# Side-chain preferences of a minibinder against a Tc1-like transposase DDE domain

An arginine, offering both a charged tip for hydrogen bonds and a long aliphatic stem for packing, was the most distinctive residue of the site studied here. It belonged to a helix of the target, a Tc1-like transposase DDE domain-containing protein from Hymenobacter. The binder was a helical miniprotein of 63 residues. All structures and effects on binding described below were inferred by computation, and none was observed experimentally.

Target sequence: MAQDPEDYADKAQRLAALQQVEKAGHIDLYYGDESGFCLTSALPYGWQFPGEQVATQPRHSQRFNVLGFYNATTNDLHTAAREGSLDAAFVIDALDAWAATRTRPTVLVLDNAKIHHAAAFQARLAAWEDQDVYVFYLPAYSPHLNKIETLWRKIKYEWLRPEAYLTFKTLKTAVWHILDRVGQQYTIQFAT

Starting binder sequence: LSERKMTPEQEALAIRIFEDAEAKATKEELKEVKTADTMTERIELLIDKGKMSVKDAFKMFIP

Backbone model:
Amino acid sequence: MAQDPEDYADKAQRLAALQQVEKAGHIDLYYGDESGFCLTSALPYGWQFPGEQVATQPRHSQRFNVLGFYNATTNDLHTAAREGSLDAAFVIDALDAWAATRTRPTVLVLDNAKIHHAAAFQARLAAWEDQDVYVFYLPAYSPHLNKIETLWRKIKYEWLRPEAYLTFKTLKTAVWHILDRVGQQYTIQFAT
Amino acid sequence: LSERKMTPEQEALAIRIFEDAEAKATKEELKEVKTADTMTERIELLIDKGKMSVKDAFKMFIP
Repeated sequence: MAQDPEDYADKAQRLAALQQVEKAGHIDLYYGDESGFCLTSALPYGWQFPGEQVATQPRHSQRFNVLGFYNATTNDLHTAAREGSLDAAFVIDALDAWAATRTRPTVLVLDNAKIHHAAAFQARLAAWEDQDVYVFYLPAYSPHLNKIETLWRKIKYEWLRPEAYLTFKTLKTAVWHILDRVGQQYTIQFAT
Repeated sequence: LSERKMTPEQEALAIRIFEDAEAKATKEELKEVKTADTMTERIELLIDKGKMSVKDAFKMFIP
């Protein structure tokens, strides 16, 4: 077990307090995370056509990587995405742009991924705090506390249709269609 | 929030923030604040009444 029970309990209690203060209308609470989308093979497991040895690898080496900032109360979603891997500079630029849109005190909940603890990212925390935007780090190994994880699962396993996976282009188009409509056609009602 | 999770410096900060906020409140406001069952509820009430800033509350919620 890698989980520290006391650290988990403390941070879970603090997160619950932040959720209560948001419900009271004093802050906005967003959950941040990165998710990748790639093709899955339409072929049955273990079956390949002649000449398709590593041909399926080019399809699953192409990834569409999305950074999201998600408010589970309002279903508001802000995104930044690209086909390359997401590094600290990309996350910083997206967070800078998103922070500039905030009109009241805001907390962004993040997991402990290495890019969220990179030196360049850590150096930006004070500037965001001057804009009343604060980062709250989850306990280690606690994806169930990050409500944007539920959004990724809904997109991947409920909202994307099988037809989206025909080509990488159709996948990107389908993902953007959903992302642009979170909070409209695509909503999640969380218990509470 | 549990006091066991606070360092001495964090505890002293929390006490000062509460004292400053409560000094601004009327007797009637303080009676209502005292009905809160948790520190989070007390903070929420003080913010609602304009006696505690959200920035000060964040100092207590975010490590």

In the starting model, this arginine, Arg14, formed hydrogen bonds with the backbone of binder Met60 and Phe61. The binder's fourth helix and C-terminal tail covered a neighbouring hydrophobic patch that included target Leu18, Ile27, Val107, Tyr134 and Phe136. Its third helix ran alongside target Ala17, Gln20, Ala24 and His26, and its N-terminal loop reached target Glu6 and Asp10. Each design carried one mutation and was compared with the template, meaning the best-ranked sequence up to that point.

## The target helix from Gln13 to Val21

F61I, in the binder's fourth helix, ranked far better than the starting sequence and became the template. Phe61 had rested against target Ala17, Leu18 and Val21. Isoleucine gave up Val21 but settled against Arg14 while keeping the backbone hydrogen bond to it, and binder Lys55 gained a hydrogen bond to target Tyr134. A compact aliphatic side chain probably fitted this face of the helix more easily than a rigid ring.

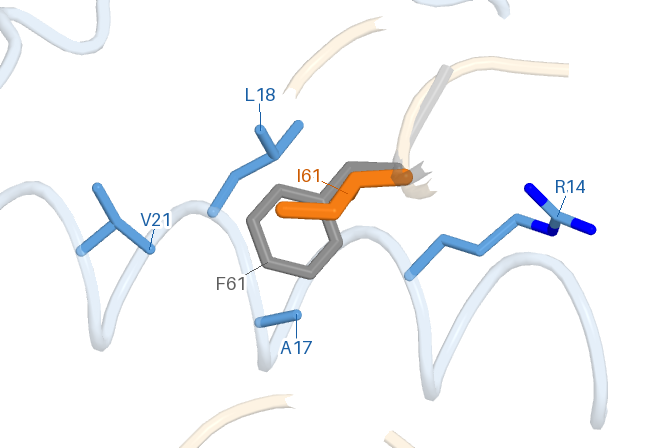
F61I beside target Arg14, Ala17, Leu18 and Val21, with the old side chain in gray, the new one in orange and target residues in blue. Only one of the repeated predictions is pictured each time, with dashes for its possible hydrogen bonds; the text goes by what most predictions agree on, which may be fewer bonds.

T40V, in the third helix, was predicted to be harmless but offered no gain, and the template was kept. Threonine had met target Ala17 and Gln20, whereas valine, similar in shape but lacking the hydroxyl, met only Ala17. Binder Lys5 also lost its salt bridge to target Glu6, and Lys55 its bond to Tyr134, which suggested that neither link was decisive.

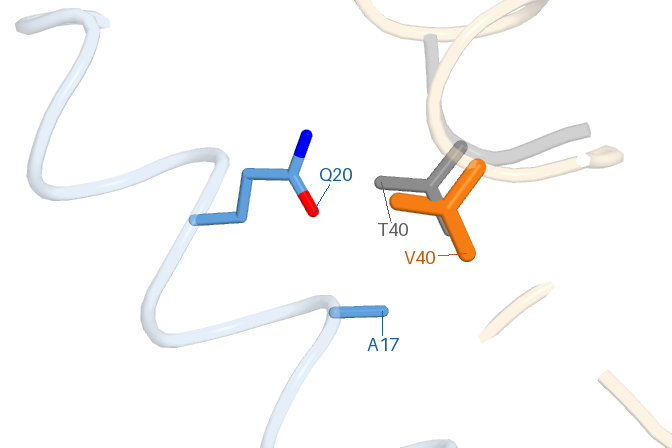
T40V with target Ala17 and Gln20.

With T40E, the modelled interaction got weaker, so threonine stayed. Glutamate kept the contact with target Ala17 but exchanged Gln20 for Gln13. The hydrogen bond from binder Lys55 to target Tyr134 disappeared again, but that loss had been tolerated with valine. A likelier cost was that of placing a longer, charged side chain against the nonpolar Ala17.

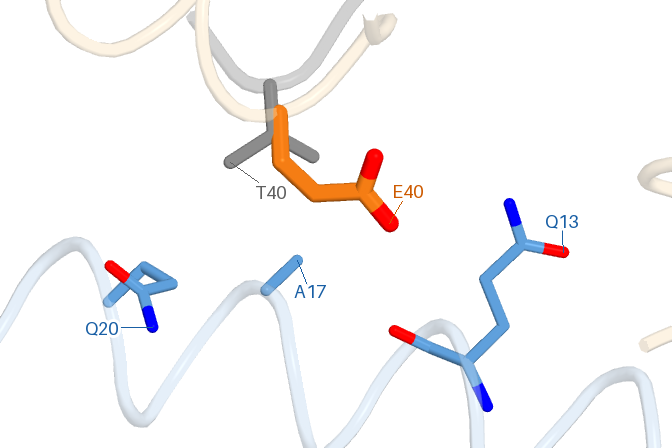
T40E with target Gln13, Ala17 and Gln20.

I61P ranked far worse than the template and was set aside. Isoleucine had contacted target Arg14, Ala17 and Leu18, but the proline design could not be placed reliably on the target, leaving no new contacts to compare. Proline lacks an amide hydrogen and restricts the backbone, so it may have distorted the end of the fourth helix where it met Arg14.

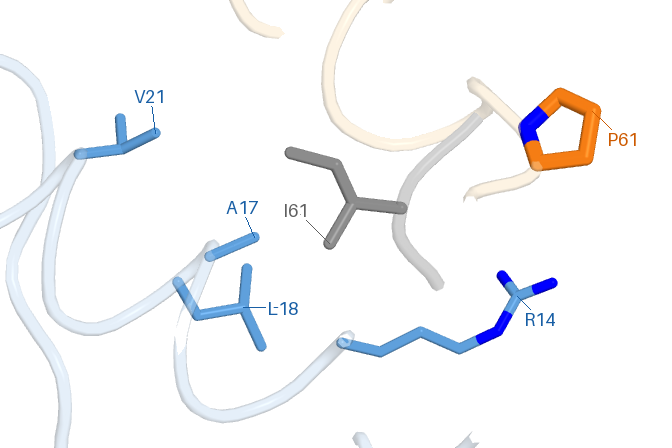
I61P laid onto the template's pose, with target Arg14, Ala17, Leu18 and Val21.

## The binder's two ends around target Arg14

K5V, in the N-terminal loop, left predicted binding about the same and was not carried forward. Lysine had lain against target Glu6 and formed a salt bridge with it, while valine only grazed Asp10. Ion pairs at the edge of an interface compete with water and often contribute little, which could explain why this one was dispensable.

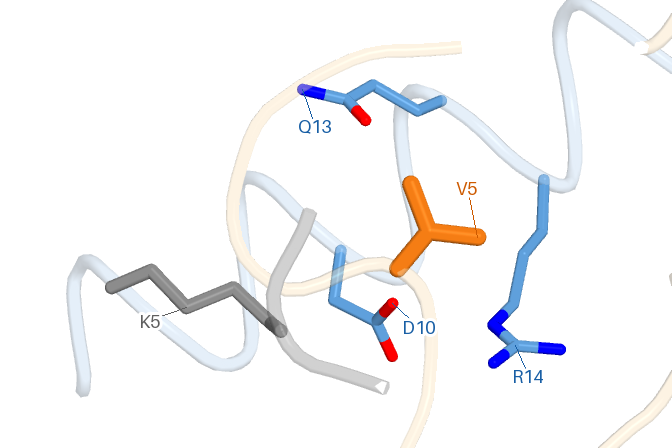
K5V near target Asp10, Gln13 and Arg14, with the template binder laid onto the new pose.

I61W was predicted to diminish binding greatly, and isoleucine was retained. No dependable bound arrangement emerged for this design, so contacts could not account for the result. The indole was plausibly too bulky for the space that isoleucine had occupied among target Arg14, Ala17 and Leu18, in keeping with the poorer ranking of phenylalanine there.

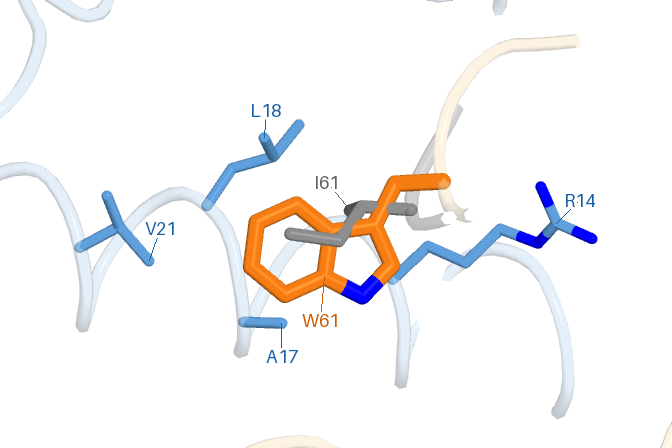
I61W with target Arg14, Ala17, Leu18 and Val21.

At the binder's C-terminus, P63E was predicted to be very harmful and was dropped. Proline had sat against target Arg14 and Phe136, whereas the glutamate design had no trustworthy position on the target. A rigid, nonpolar ring suits an aromatic neighbour, and a flexible acid probably could not replace it, even with an arginine nearby as a possible partner.

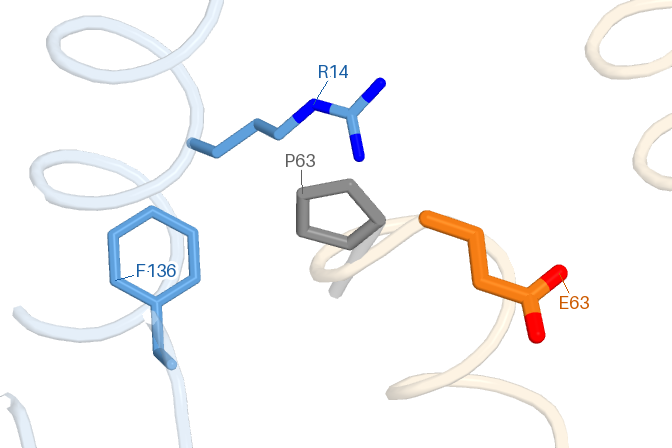
P63E with target Arg14 and Phe136.

I61M ranked about level with the template, which remained unchanged. Methionine preserved the backbone hydrogen bond to target Arg14 and the contacts with Ala17 and Leu18, but leaned on Val21 instead of Arg14. Binder Ser2 gained a backbone hydrogen bond to target Gln13, and binder Lys5 lost its salt bridge. Methionine touched the same residues as the original phenylalanine, so shape and flexibility seemed to matter more than which neighbours were reached.

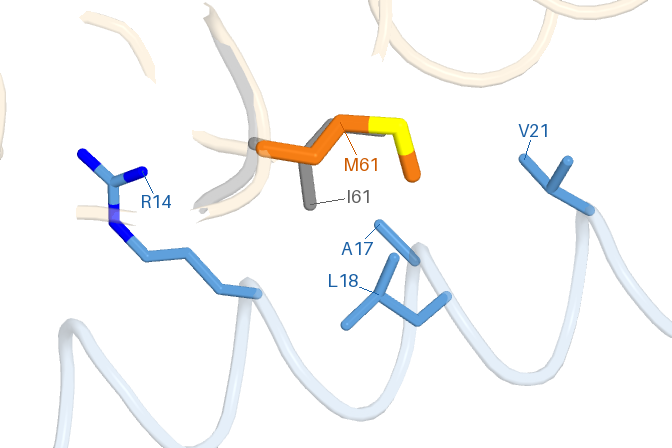
I61M with target Arg14, Ala17, Leu18 and Val21.

R4F, in the N-terminal loop, was predicted to boost binding greatly and joined F61I in the template. Arginine had only brushed target Asp10 and Gln13, but phenylalanine lay across Gln13, Arg14 and Ala17. Binder Glu3 now met Gln13, and the backbone of Lys5 formed hydrogen bonds with Asp10 and Arg14, although binder Glu44 lost some contact with target Gln20. The ring appeared to anchor the loop against the helix, and removing a positive charge near Arg14 may also have helped.

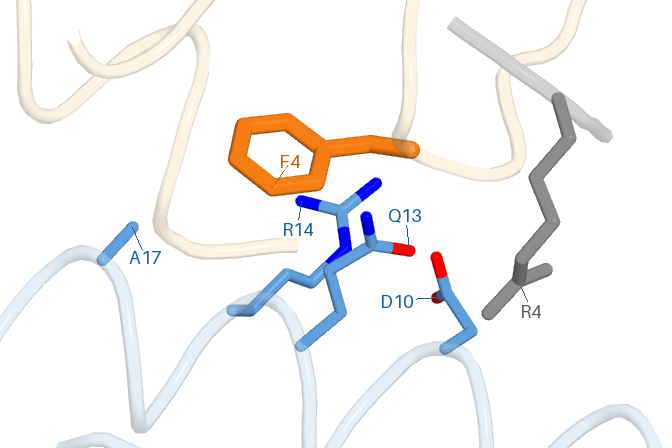
R4F near target Asp10, Gln13, Arg14 and Ala17, with the preceding binder laid onto the new pose.

## The target strands around Tyr134

F58L, in the fourth helix, made little difference to the modelled interaction, and phenylalanine was kept. The ring had spanned target Leu18, Ile27, Pro105, Val107 and Tyr134. Leucine held on to Ile27, Val107 and Tyr134, while binder Val54 lost touch with Ile27. Covering that part of the hydrophobic patch was apparently sufficient, with no need for an aromatic ring.

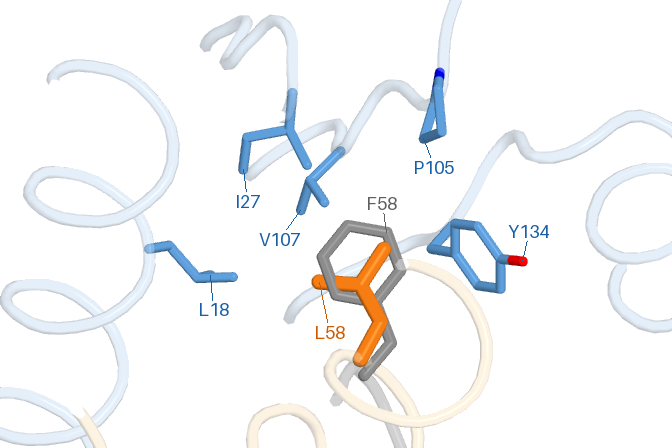
F58L with target Leu18, Ile27, Pro105, Val107 and Tyr134.

One helical turn away, K55R was predicted to be neutral and was not adopted. In the template, Lys55 formed a salt bridge with target Asp132 and hydrogen bonds with Tyr134 and the backbone of Glu129. Arginine, carrying the same charge, reproduced all but the bond to Tyr134, which again appeared expendable.

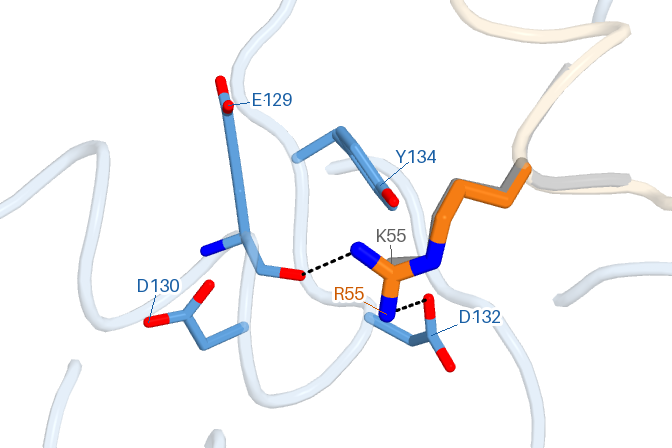
K55R with target Glu129, Asp130, Asp132 and Tyr134.

## The binder's third helix opposite target Gln20

E41H ranked neither better nor worse, leaving the template as it was. Both glutamate and histidine made only glancing contact with target Gln20. The position probably lay too far toward the margin of the interface for the exchange of an acid for an imidazole ring to register.

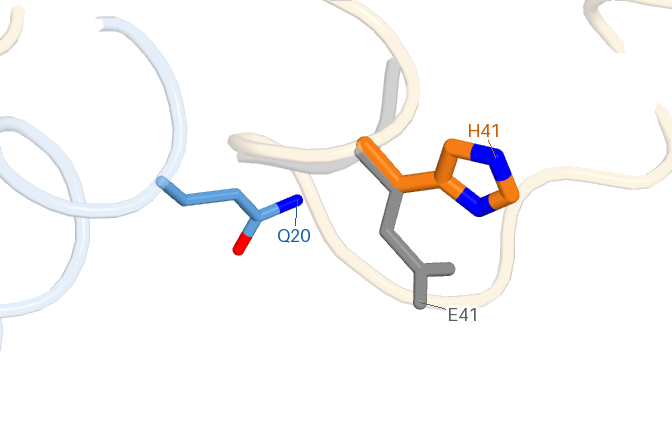
E41H with target Gln20.

The E44I design was predicted to bind more tightly and became the template, with F61I and R4F retained. Glutamate had formed a hydrogen bond with target Gln20 and touched Ala24. Isoleucine gave up that bond and nestled against Gln20 and Val21. Covering the nonpolar valine, which Ile61 did not reach, was probably worth more than a polar contact that water could supply equally well.

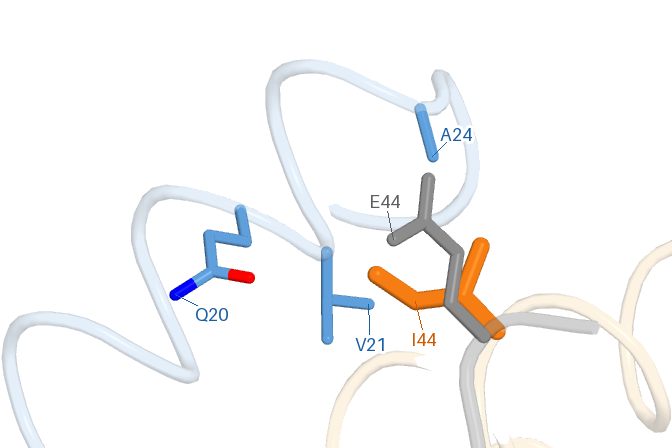
E44I with target Gln20, Val21 and Ala24.

## The target's acidic edges and the Arg14 surface

K5H produced no appreciable change in predicted binding, so lysine remained. Histidine lost the salt bridge to target Glu6 but still lay against Asp10 and kept the backbone hydrogen bonds to Asp10 and Arg14. Together with the valine result, this implied that the side chain mattered little and that any contribution here came mainly from the backbone.

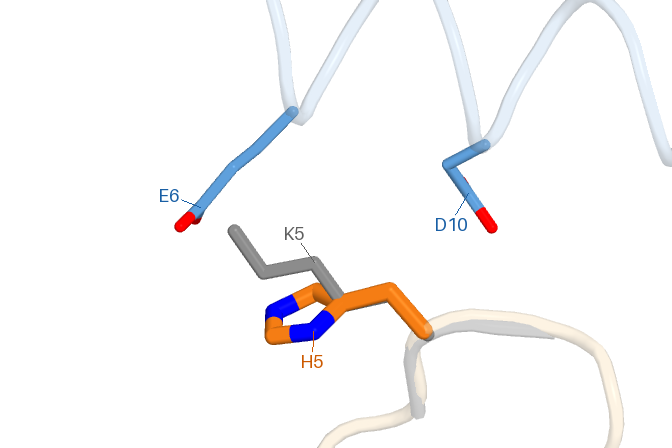
K5H with target Glu6 and Asp10.

The I61E design was predicted to bind more weakly and was not kept. Its backbone hydrogen bond to target Arg14 survived, but isoleucine's packing against Arg14 and Leu18 did not. Binder Ile62 moved into contact with Leu18 and Ile44 with target Ala24, while binder Val54 parted from target Ile27. The new contacts seemed unable to offset the loss of a hydrophobic side chain, and glutamate formed no salt bridge with the arginine.

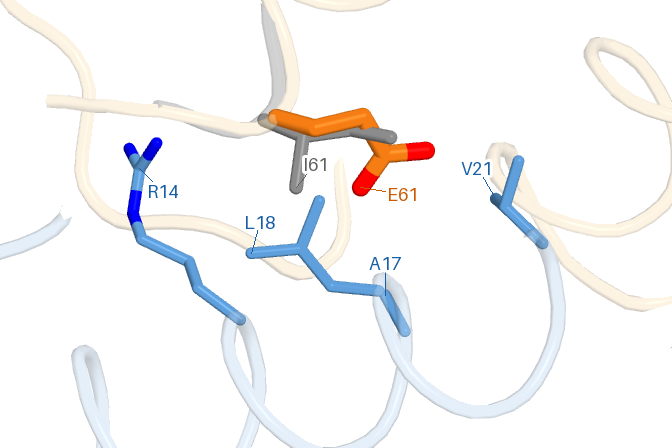
I61E with target Arg14, Ala17, Leu18 and Val21.

K55E, a charge reversal in the fourth helix, was predicted to be harmless, though not helpful, and the template stood. Lysine's links to target Glu129, Asp132 and Tyr134 gave way to a faint touch on Tyr134, and binder Val54 lost contact with target Ile27. The contacts alone would have suggested a penalty. Its absence indicated that this polar network added little, perhaps because it was open to solvent.

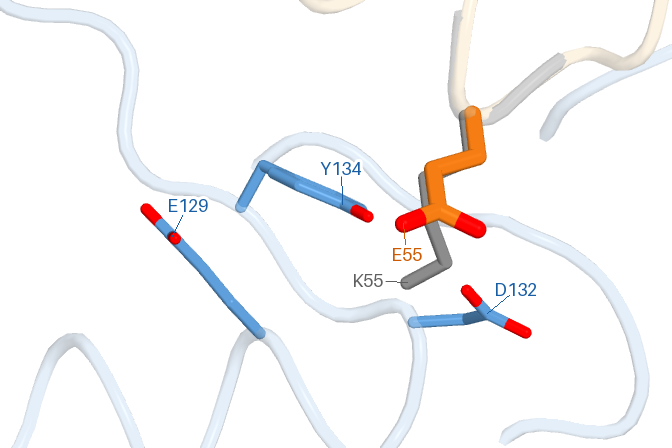
K55E with target Glu129, Asp132 and Tyr134.

## The interface as a whole

The best design combined R4F, E44I and F61I. It ranked far better than the starting sequence, and its interface was predicted with confidence.

Final binder sequence: LSEFKMTPEQEALAIRIFEDAEAKATKEELKEVKTADTMTERIILLIDKGKMSVKDAFKMIIP

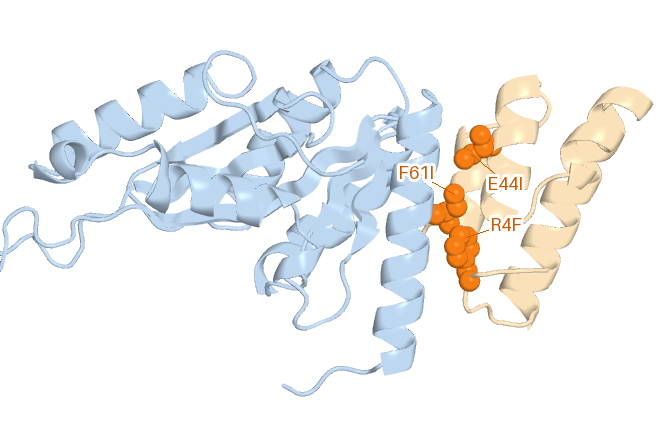
The whole final complex, with the target in pale blue, the binder in pale orange and the side chains that differ from the start as orange spheres.

The predictions favored a binder that surrounded target Arg14 with nonpolar side chains at positions 4, 61 and 63 and hydrogen-bonded to it through the backbone at positions 5, 60 and 61. Position 61 called for a medium-sized, nonaromatic hydrophobe, either isoleucine or methionine. Phenylalanine was preferred over arginine at position 4, and proline over glutamate at position 63. Farther along the site, isoleucine at position 44 suited target Val21, threonine or valine at position 40 suited Ala17, and either phenylalanine or leucine at position 58 served the patch around Val107.

Binder positions 5, 41 and 55 tolerated every substitution tried, even when salt bridges were lost. The choices to avoid, according to the predictions, were proline or a large aromatic ring at position 61 and glutamate at positions 40, 44, 61 and 63, where the target favored close-fitting, uncharged side chains.